Reading a tail fiber surface, one mutation at a time

The target is a tail fiber protein from Gammaproteobacteria, possibly just one domain of it. Tail fibers are best known as the parts that many bacteriophages use to recognize their hosts. The binder is a minibinder of 76 residues. Every structure and every outcome below is computed: nothing here has been tested at the bench, and whether any of these designs really binds is unknown.

Target sequence: MSRILQMWEGMTGTVLPYALATAPTGWLLCDGAALTSGTAEHLRQALLDAGSPYGDDGSGNPLLPDLRGRHALGAGTGPSLTARALGDVGGEEDHALSVGEMPEHGHLVDTDTTSTAGSDGIAPVASGTGSATVQSGTAGNGAAHNNMPPFVVVNHIIKM

Starting binder sequence: SEYYKETYEDLVEFYEYIKKNGIMPDESLEKIKEMLDEFDEEILSTEAGFKKFMYEKRKNNPAVMFMYFMYVMAEQ

This is the structural model for those sequences.
């Protein structure tokens, strides 16, 4: 009976989080390494048959997924969500806001404008013509802010 | 029908798969092969004999422990 082999082959391509530094026998770290011929051949062929979704090394060898510093995200199209294909990558560890990302805002600044000769005789405090717009002081320096939630690092392993 | 001959044949099949697919280095393959070559008719004839042999051999090498674990998991 081939129960051992059926169980083993059914697991090829499974990705799991793993708390230790070295992958156990039959697994590889998801570190983007290329799978050359003769190494993890069943997984290698499965990746080739899938069209090498995590890329290749330019010599026809598929790459493993690279989960170092990355969260796994489900592939496909969830309701009202962006379509995601295997191997897609995205996100930023930090982010600097652009002006277009800010909510609309403004500030009223108290100024006297130059009045024309009027019955109340109020003299303007600020110099200039009869209508003035003043710039408020600036704030912010465009620095990037953190974009990483609290995390703990584990490895990810993929079944050969 | 022999009691554990089929299970032994499954272990041999898996050993050949491991070898063909580059899952383990040659040193580990040698240790598994040594274990497989030690099976005889007495070991294969009873559940107690087979399980005692597999249990005692698991200590000798991490690769043999891996084969033992796969056998145990497949029996579930």
């Amino acid at each position: 009976m081939s129960r051992i082999l059926q169980m083993w082959e059914g697991m090829t391509g499974t990705v799991l989080p793993y708390a230790l530094a070295t992958a156990p026998t039959g697994w590889l770290l998801c570190d983007g390494a290329a799978l050359t011929s003769g190494t993890a051949e069943h997984l290698r062929q499965a990746l080739l048959d899938a069209g090498s979704p995590y890329g290749d090394d330019g010599s026809g060898n598929p790459l493993l997924p690279d989960l170092r510093g990355r969260h796994a995200l489900g592939a496909g199209t969830g309701p009202s969500l962006t379509a995601r294909a295997l191997g897609d990558v995205g996100g930023e560890e930090d982010h600097a806001l652009s002006v277009g990302e800010m909510p609309e805002h403004g500030h009223l600044v108290d100024t006297d404008t130059t009045s024309t000769a009027g019955s109340d005789g109020i003299a303007p405090v600020a110099s200039g013509t009869g209508s003035a717009t003043v710039q408020s002081g600036t704030a912010g320096n465009g620095a990037a802010h953190n974009n990483m939630p609290p995390f703990v690092v584990v490895n990810h392993i993929i079944k050969m | 029908s022999e009691y554990y001959k089929e299970t032994y044949e499954d272990l041999v099949e898996f050993y050949e798969y491991i070898k063909k697919n580059g899952i383990m280095p040659d040193e580990s393959l040698e240790k598994i092969k040594e274990m497989l070559d030690e099976f005889d008719e007495e070991i294969l004839s009873t559940e107690a004999g087979f399980k005692k042999f597999m249990y005692e051999k698991r200590k000798n090498n991490p690769a043999v422990m891996f084969m033992y674990f796969m056998y145990v998991m497949a029996e579930q």

The site centers on a short helix near the start of the target, where R3, I4, L5, M7, W8 and E9 lie. Loop residues S2, T25 and M160 sit close by, and A40, E41 and H42 line another edge. Much of this surface is greasy, with W8 as its broadest feature, but R3 and E9 add charge. The starting binder meets it mainly with two helices. Helix 1 supplies D10, L11, E13, F14, Y17 and N21, and helix 5 supplies F66, M70, M73 and A74. I23 and M24, in the loop after helix 1, complete the contact. This starting design is the first reference, and each variant is compared with the best design so far.

With respect to the target, does the variant with M to W at position 70 bind more tightly than the reference? Yes, tighter binding is predicted, and this variant becomes the new reference. Position 70 is on helix 5, where M70 packs against the target's I4, M7 and W8. W70 keeps M7 and W8, gives up I4 and reaches K159, while the neighboring M73 loses its contact with M7. A likely reason is that tryptophan's large aromatic side chain offers more surface to this greasy patch than methionine does.

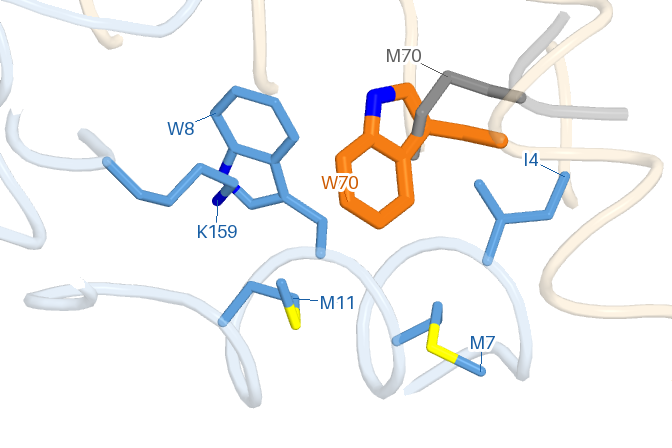
M to W at position 70, with the old side chain in gray, the new one in orange, and the target's I4, M7, W8, M11 and K159 in blue. Dashes in these pictures mark polar contacts in a single prediction; some don't hold up in repeat predictions, and the text doesn't count them.

Now take two mutations on helix 5 together, F to L at position 66 and A to Y at position 74. Is this variant a gain, a loss or neutral with respect to binding? The prediction is a loss, and a large one, so the reference stays. F66 lies against the target's W8 and T25, and A74 fits against R3 and I4. With both changed, the model no longer settles on a reliable placement for the binder, so there are no new contacts to read. Leucine lacks the aromatic ring of phenylalanine, and tyrosine is far bulkier than alanine. Either change could plausibly hurt, and the pair doesn't show which one does.

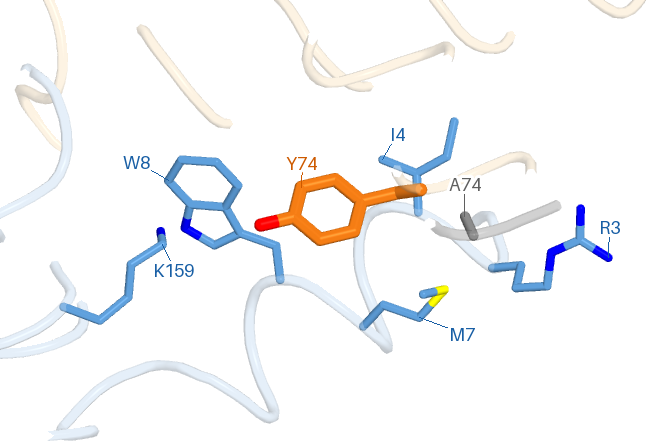
A to Y at position 74, shown with the target's R3, I4, M7, W8 and K159.

Does Y to I at position 71 reduce binding to the target? Yes, the predicted binding is weaker, and the reference is kept. Y71 is on helix 5 at the margin of the interface, where it only grazes the target's I4. I71 does the same. The contacts therefore don't explain the drop.

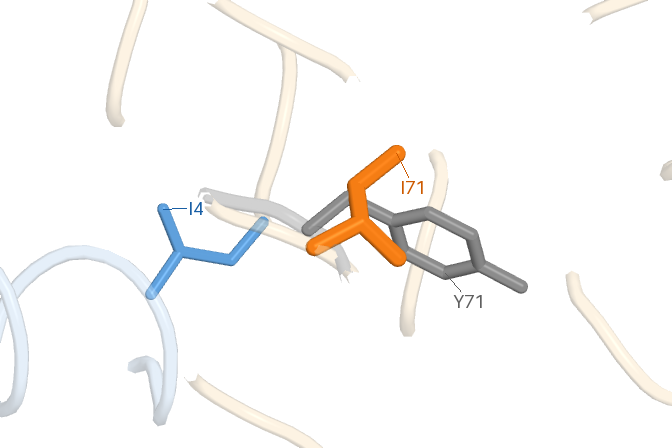
Y to I at position 71, near the target's I4.

Next come two mutations away from the interface: L to I at position 44, on helix 3, and M to A at position 65, on helix 5. Does this variant have better affinity for the target than the reference? Yes, better affinity is predicted, and both mutations are carried forward. Neither residue has a lasting contact with the target before or after. The changes appear elsewhere: Y3 gains a hydrogen bond to the target's R3 and packs against it, while Y17 loses E9 and N21 loses its hydrogen bond with A40 and its packing on E41. That is a mixed ledger, and it doesn't clearly account for the gain. An effect through the binder's own fold is possible, but the credit can't be divided between the two mutations.

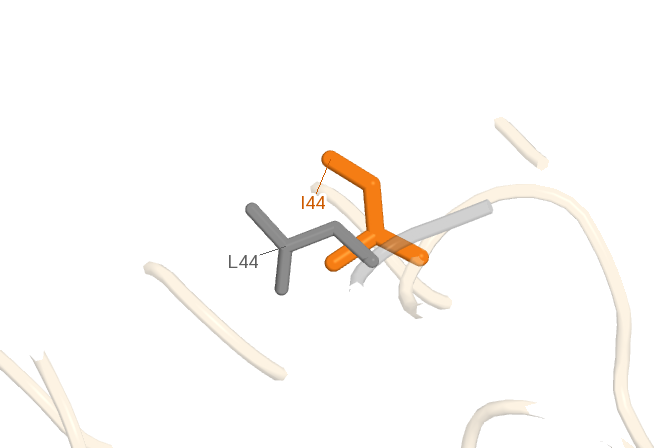
L to I at position 44, with no target residue close enough to be drawn.

With respect to the target, does a variant with T to P at position 7 and W back to M at position 70 bind more tightly than the reference? No, the predicted binding is far weaker, and the reference stands. T7, on helix 1, has a hydrogen bond to the target's R3, which P7 lacks. At position 70, the contacts with M11 and K159 disappear and one with I4 returns. Y3 also lets go of R3, although Y17 and N21 pick up contacts with E9, H42 and A40. Proline fits poorly within most helices, so it may be disruptive here, but the loss of the tryptophan could matter too. The pair leaves their shares open.

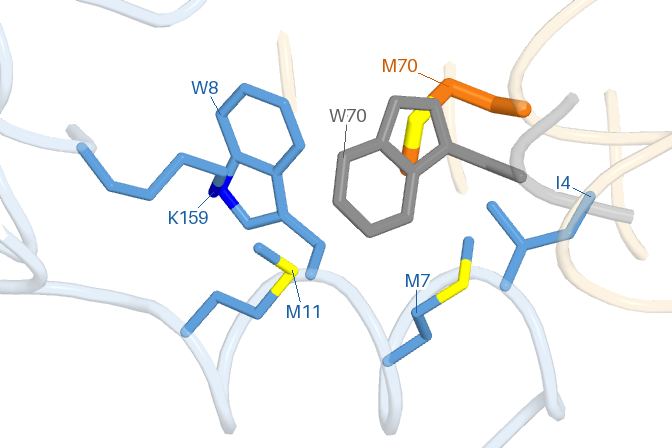
W to M at position 70, shown with the target's I4, M7, W8, M11 and K159.

How should a variant with I to N at position 23 and M to R at position 73 be labeled: gain, loss or neutral? It is a predicted loss, again a large one, and the reference is unchanged. I23, in the loop after helix 1, packs on the target's W8, and M73, on helix 5, packs on M7. Once both are replaced, the modelled complex has no dependable arrangement. Each mutation puts a polar or charged side chain where a greasy one met a greasy target residue, which probably costs binding, but the two effects can't be separated here.

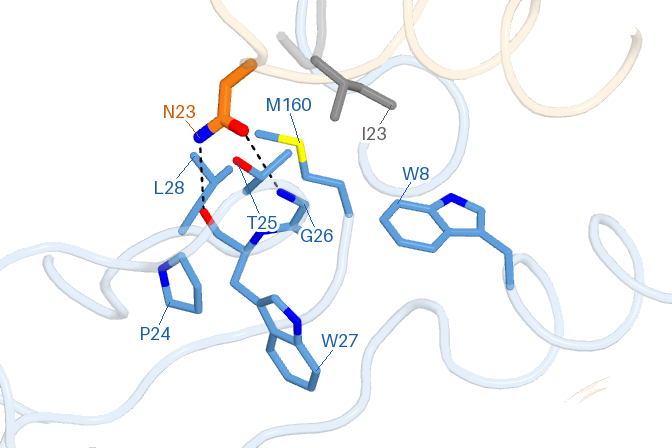
I to N at position 23, shown with the target's W8, P24, T25, G26, W27, L28 and M160.

Does N to K at position 21 reduce binding to the target? No, it is predicted to increase it, and K21 joins the reference. This residue is near the end of helix 1. N21 has only marginal contact with the target's G38, T39 and E41, whereas K21 makes a hydrogen bond to T39 through its own backbone. Nearby, I18 now packs on W8, while Y3 no longer packs on R3. Lysine's positive charge may also suit a region containing the acidic E41, but the model shows no direct bond between them, so that remains a tentative inference.

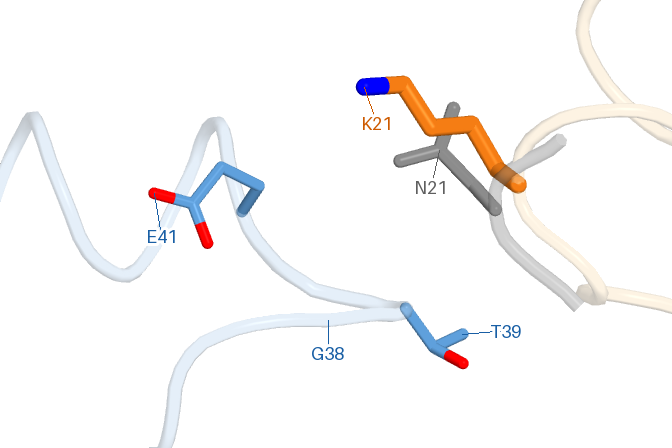
N to K at position 21, shown with the target's G38, T39 and E41.

Does a variant combining D to A at position 10 with Y to F at position 71 have better affinity for the target than the reference? No, much poorer affinity is predicted, and the reference holds. D10, on helix 1, packs on the target's S2 and I4, while Y71 only brushes I4. The variant yields no trustworthy pose. Alanine is smaller than aspartate and has no charge, so lost contact at position 10 is a reasonable suspicion, but the double change doesn't prove it.

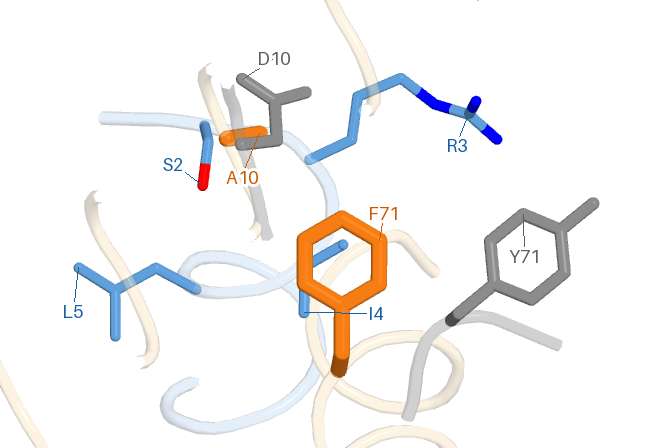
D to A at position 10 and Y to F at position 71, laid onto the earlier design's pose, with the target's S2, R3, I4 and L5.

With respect to the target, does a variant with I to N at position 23 and E to N at position 75 bind more tightly than the reference? No, the predicted binding is far weaker, and nothing is carried forward. I23 packs on the target's W8, and E75, on helix 5, sits at the fringe of R3. The modelled placement becomes unreliable. Asparagine replaces a greasy side chain at one position and removes a negative charge near a positive one at the other, so both changes are suspects.

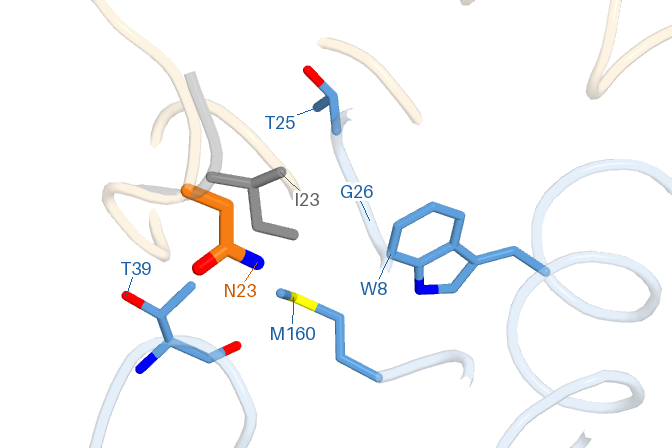
I to N at position 23, laid onto the earlier design's pose, with the target's W8, T25, G26, T39 and M160.

Is Y to L at position 17 a gain, a loss or neutral for binding? It is a large predicted loss, and the reference keeps its tyrosine. Y17, on helix 1, packs on the target's L5 and W8. With leucine there, the model cannot place the binder with confidence. This mutation stands alone, so the loss belongs to it. Leucine is greasy too, but it is smaller and has no aromatic ring, which suggests that greasiness alone is not enough at this position.

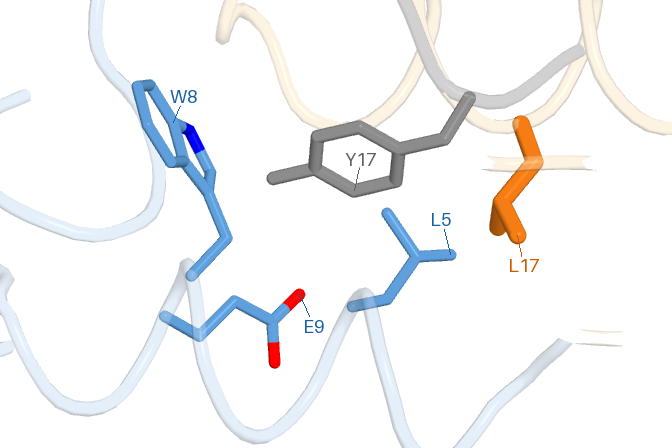
Y to L at position 17, shown with the target's L5, W8 and E9.

Does pairing I to L at position 18 with I to N at position 23 reduce binding to the target? Yes, the predicted reduction is large, and the reference stays. L18, on helix 1, still packs on the target's W8, just as I18 does. N23 drops W8 and touches M160 instead. Y17 gains a hydrogen bond to H42, but the one from K21 to T39 goes. The lost W8 contact at position 23 is the likelier culprit, although the pair alone can't settle it.

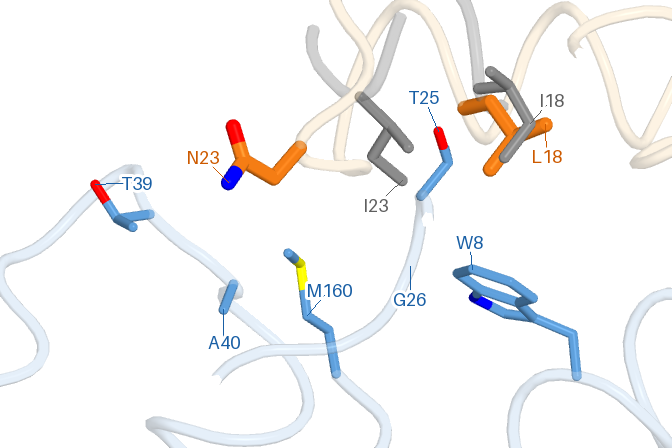
I to L at position 18 and I to N at position 23, shown with the target's W8, T25, G26, T39, A40 and M160.

Does a variant with I to V at position 18 and M to F at position 73 have better affinity for the target than the reference? No, far poorer affinity is predicted, and both mutations are dropped. I18 packs on the target's W8 and M73 on M7, but the variant has no reliable pose to compare. Valine is slightly smaller than isoleucine, and phenylalanine is more rigid than methionine. Either could upset the fit, and which one does is unresolved.

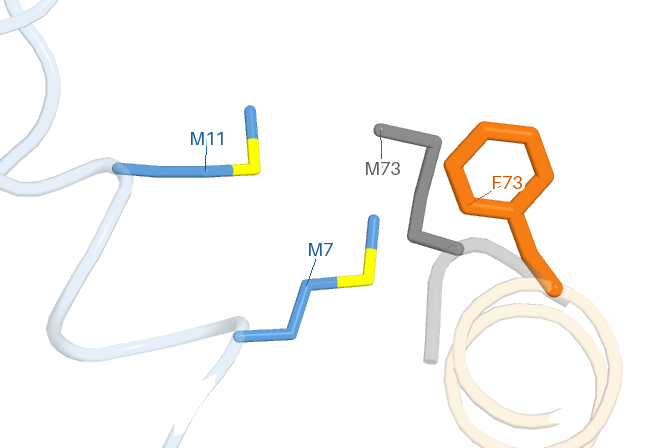
M to F at position 73, shown with the target's M7 and M11.

With respect to the target, does I to N at position 23, now on its own, bind more tightly than the reference? No, it is predicted to bind far more weakly, and I23 remains in the reference. The contact with the target's W8 is no longer confidently modelled, nor is the rest of the interface. The single mutation is enough to cause a large loss, most likely because a polar side chain is a poor partner for W8's broad, greasy surface. It also casts the earlier pairs containing N23 in a new light: their partner mutations may have done little or much.

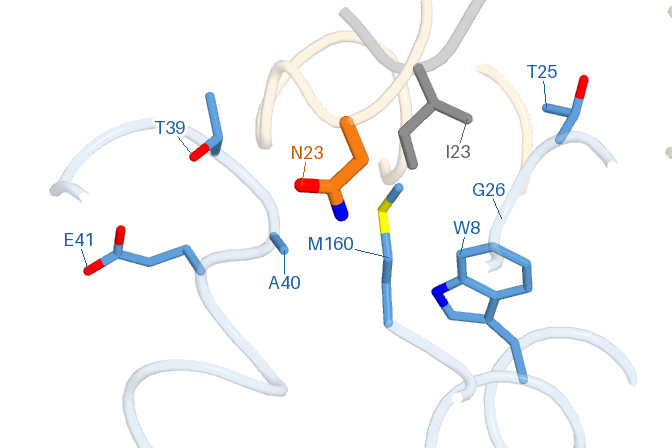
I to N at position 23, shown with the target's W8, T25, G26, T39, A40, E41 and M160.

If I to N at position 23 is joined by M to L at position 24, is the variant a gain, a loss or neutral? It is a large predicted loss, and the reference is retained. M24 sits beside I23 in the loop and packs on the target's T25. The pair gives no settled pose. N23 is already harmful alone, so the most that can be said is that L24 doesn't rescue it.

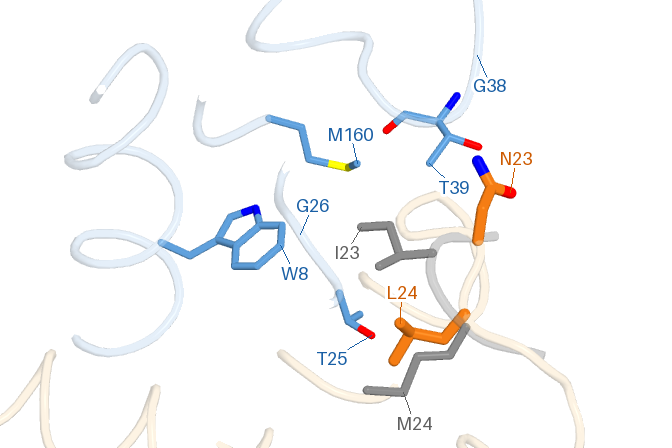
I to N at position 23 and M to L at position 24, laid onto the earlier design's pose, with the target's W8, T25, G26, G38, T39 and M160.

Does D to E at position 26 reduce binding to the target? No, the predicted binding holds about level, and the reference is left as it was. Position 26 is on helix 2 and has no steady contact with the target in either form. The mutation keeps the negative charge and only lengthens the side chain, which fits the small effect. Y3 packs on R3 and T7 gains a hydrogen bond to R3, but these additions bring no clear predicted benefit.

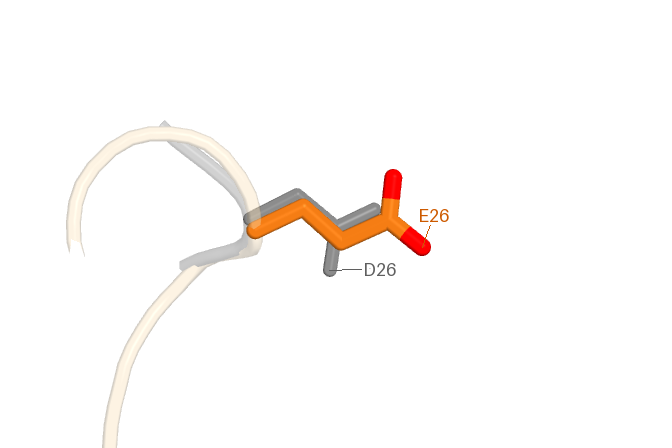
D to E at position 26, with no target residue close enough to be drawn.

Does L to S at position 11 give the binder better affinity for the target than the reference has? No, much poorer affinity is predicted, and the reference keeps L11. This residue is on helix 1 and packs on the target's I4. With serine, the model finds no convincing placement. Serine is small and polar, so the likely cost is the loss of a greasy contact.

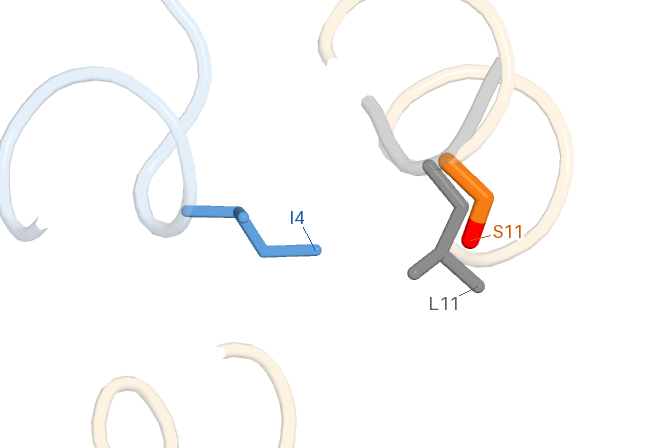
L to S at position 11, shown with the target's I4.

The best design overall is therefore the reference carrying N21K, L44I, M65A and M70W, and it is predicted to bind far better than the starting design.

Final binder sequence: SEYYKETYEDLVEFYEYIKKKGIMPDESLEKIKEMLDEFDEEIISTEAGFKKFMYEKRKNNPAVAFMYFWYVMAEQ

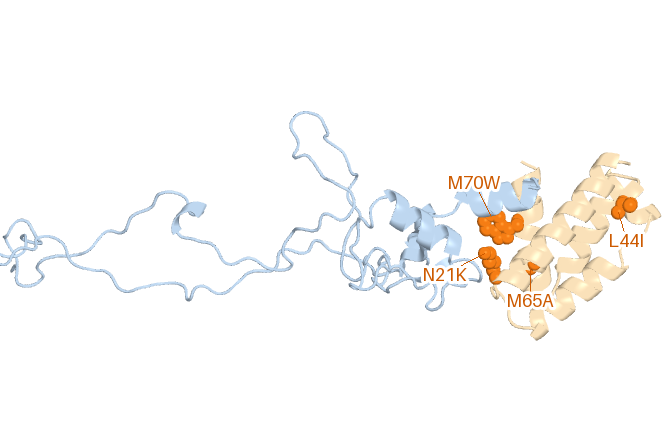
The whole final complex, with the target in pale blue, the binder in pale orange, and the side chains that differ from the start as orange spheres.

What does this target want from a binder? The predictions favor a greasy, well-filled face against the target's I4, L5, M7 and W8. The clearest evidence comes from single mutations: keep leucine at position 11, tyrosine at 17 and isoleucine at 23, and use tryptophan at 70. Serine at 11 and asparagine at 23 are to be avoided, and leucine cannot stand in for the aromatic tyrosine at 17. At the edge, lysine at 21 is favored over asparagine, with a backbone hydrogen bond to T39. F66, M73 and A74 also line the modelled interface, as do D10 and I18, but their mutations were tried only in pairs, so keeping them is a cautious choice. Away from the contacts, position 26 accepts glutamate as readily as aspartate, while I44 and A65 help as a pair for reasons the contacts don't reveal. Y71 is better kept than changed to isoleucine, even though it barely meets the target.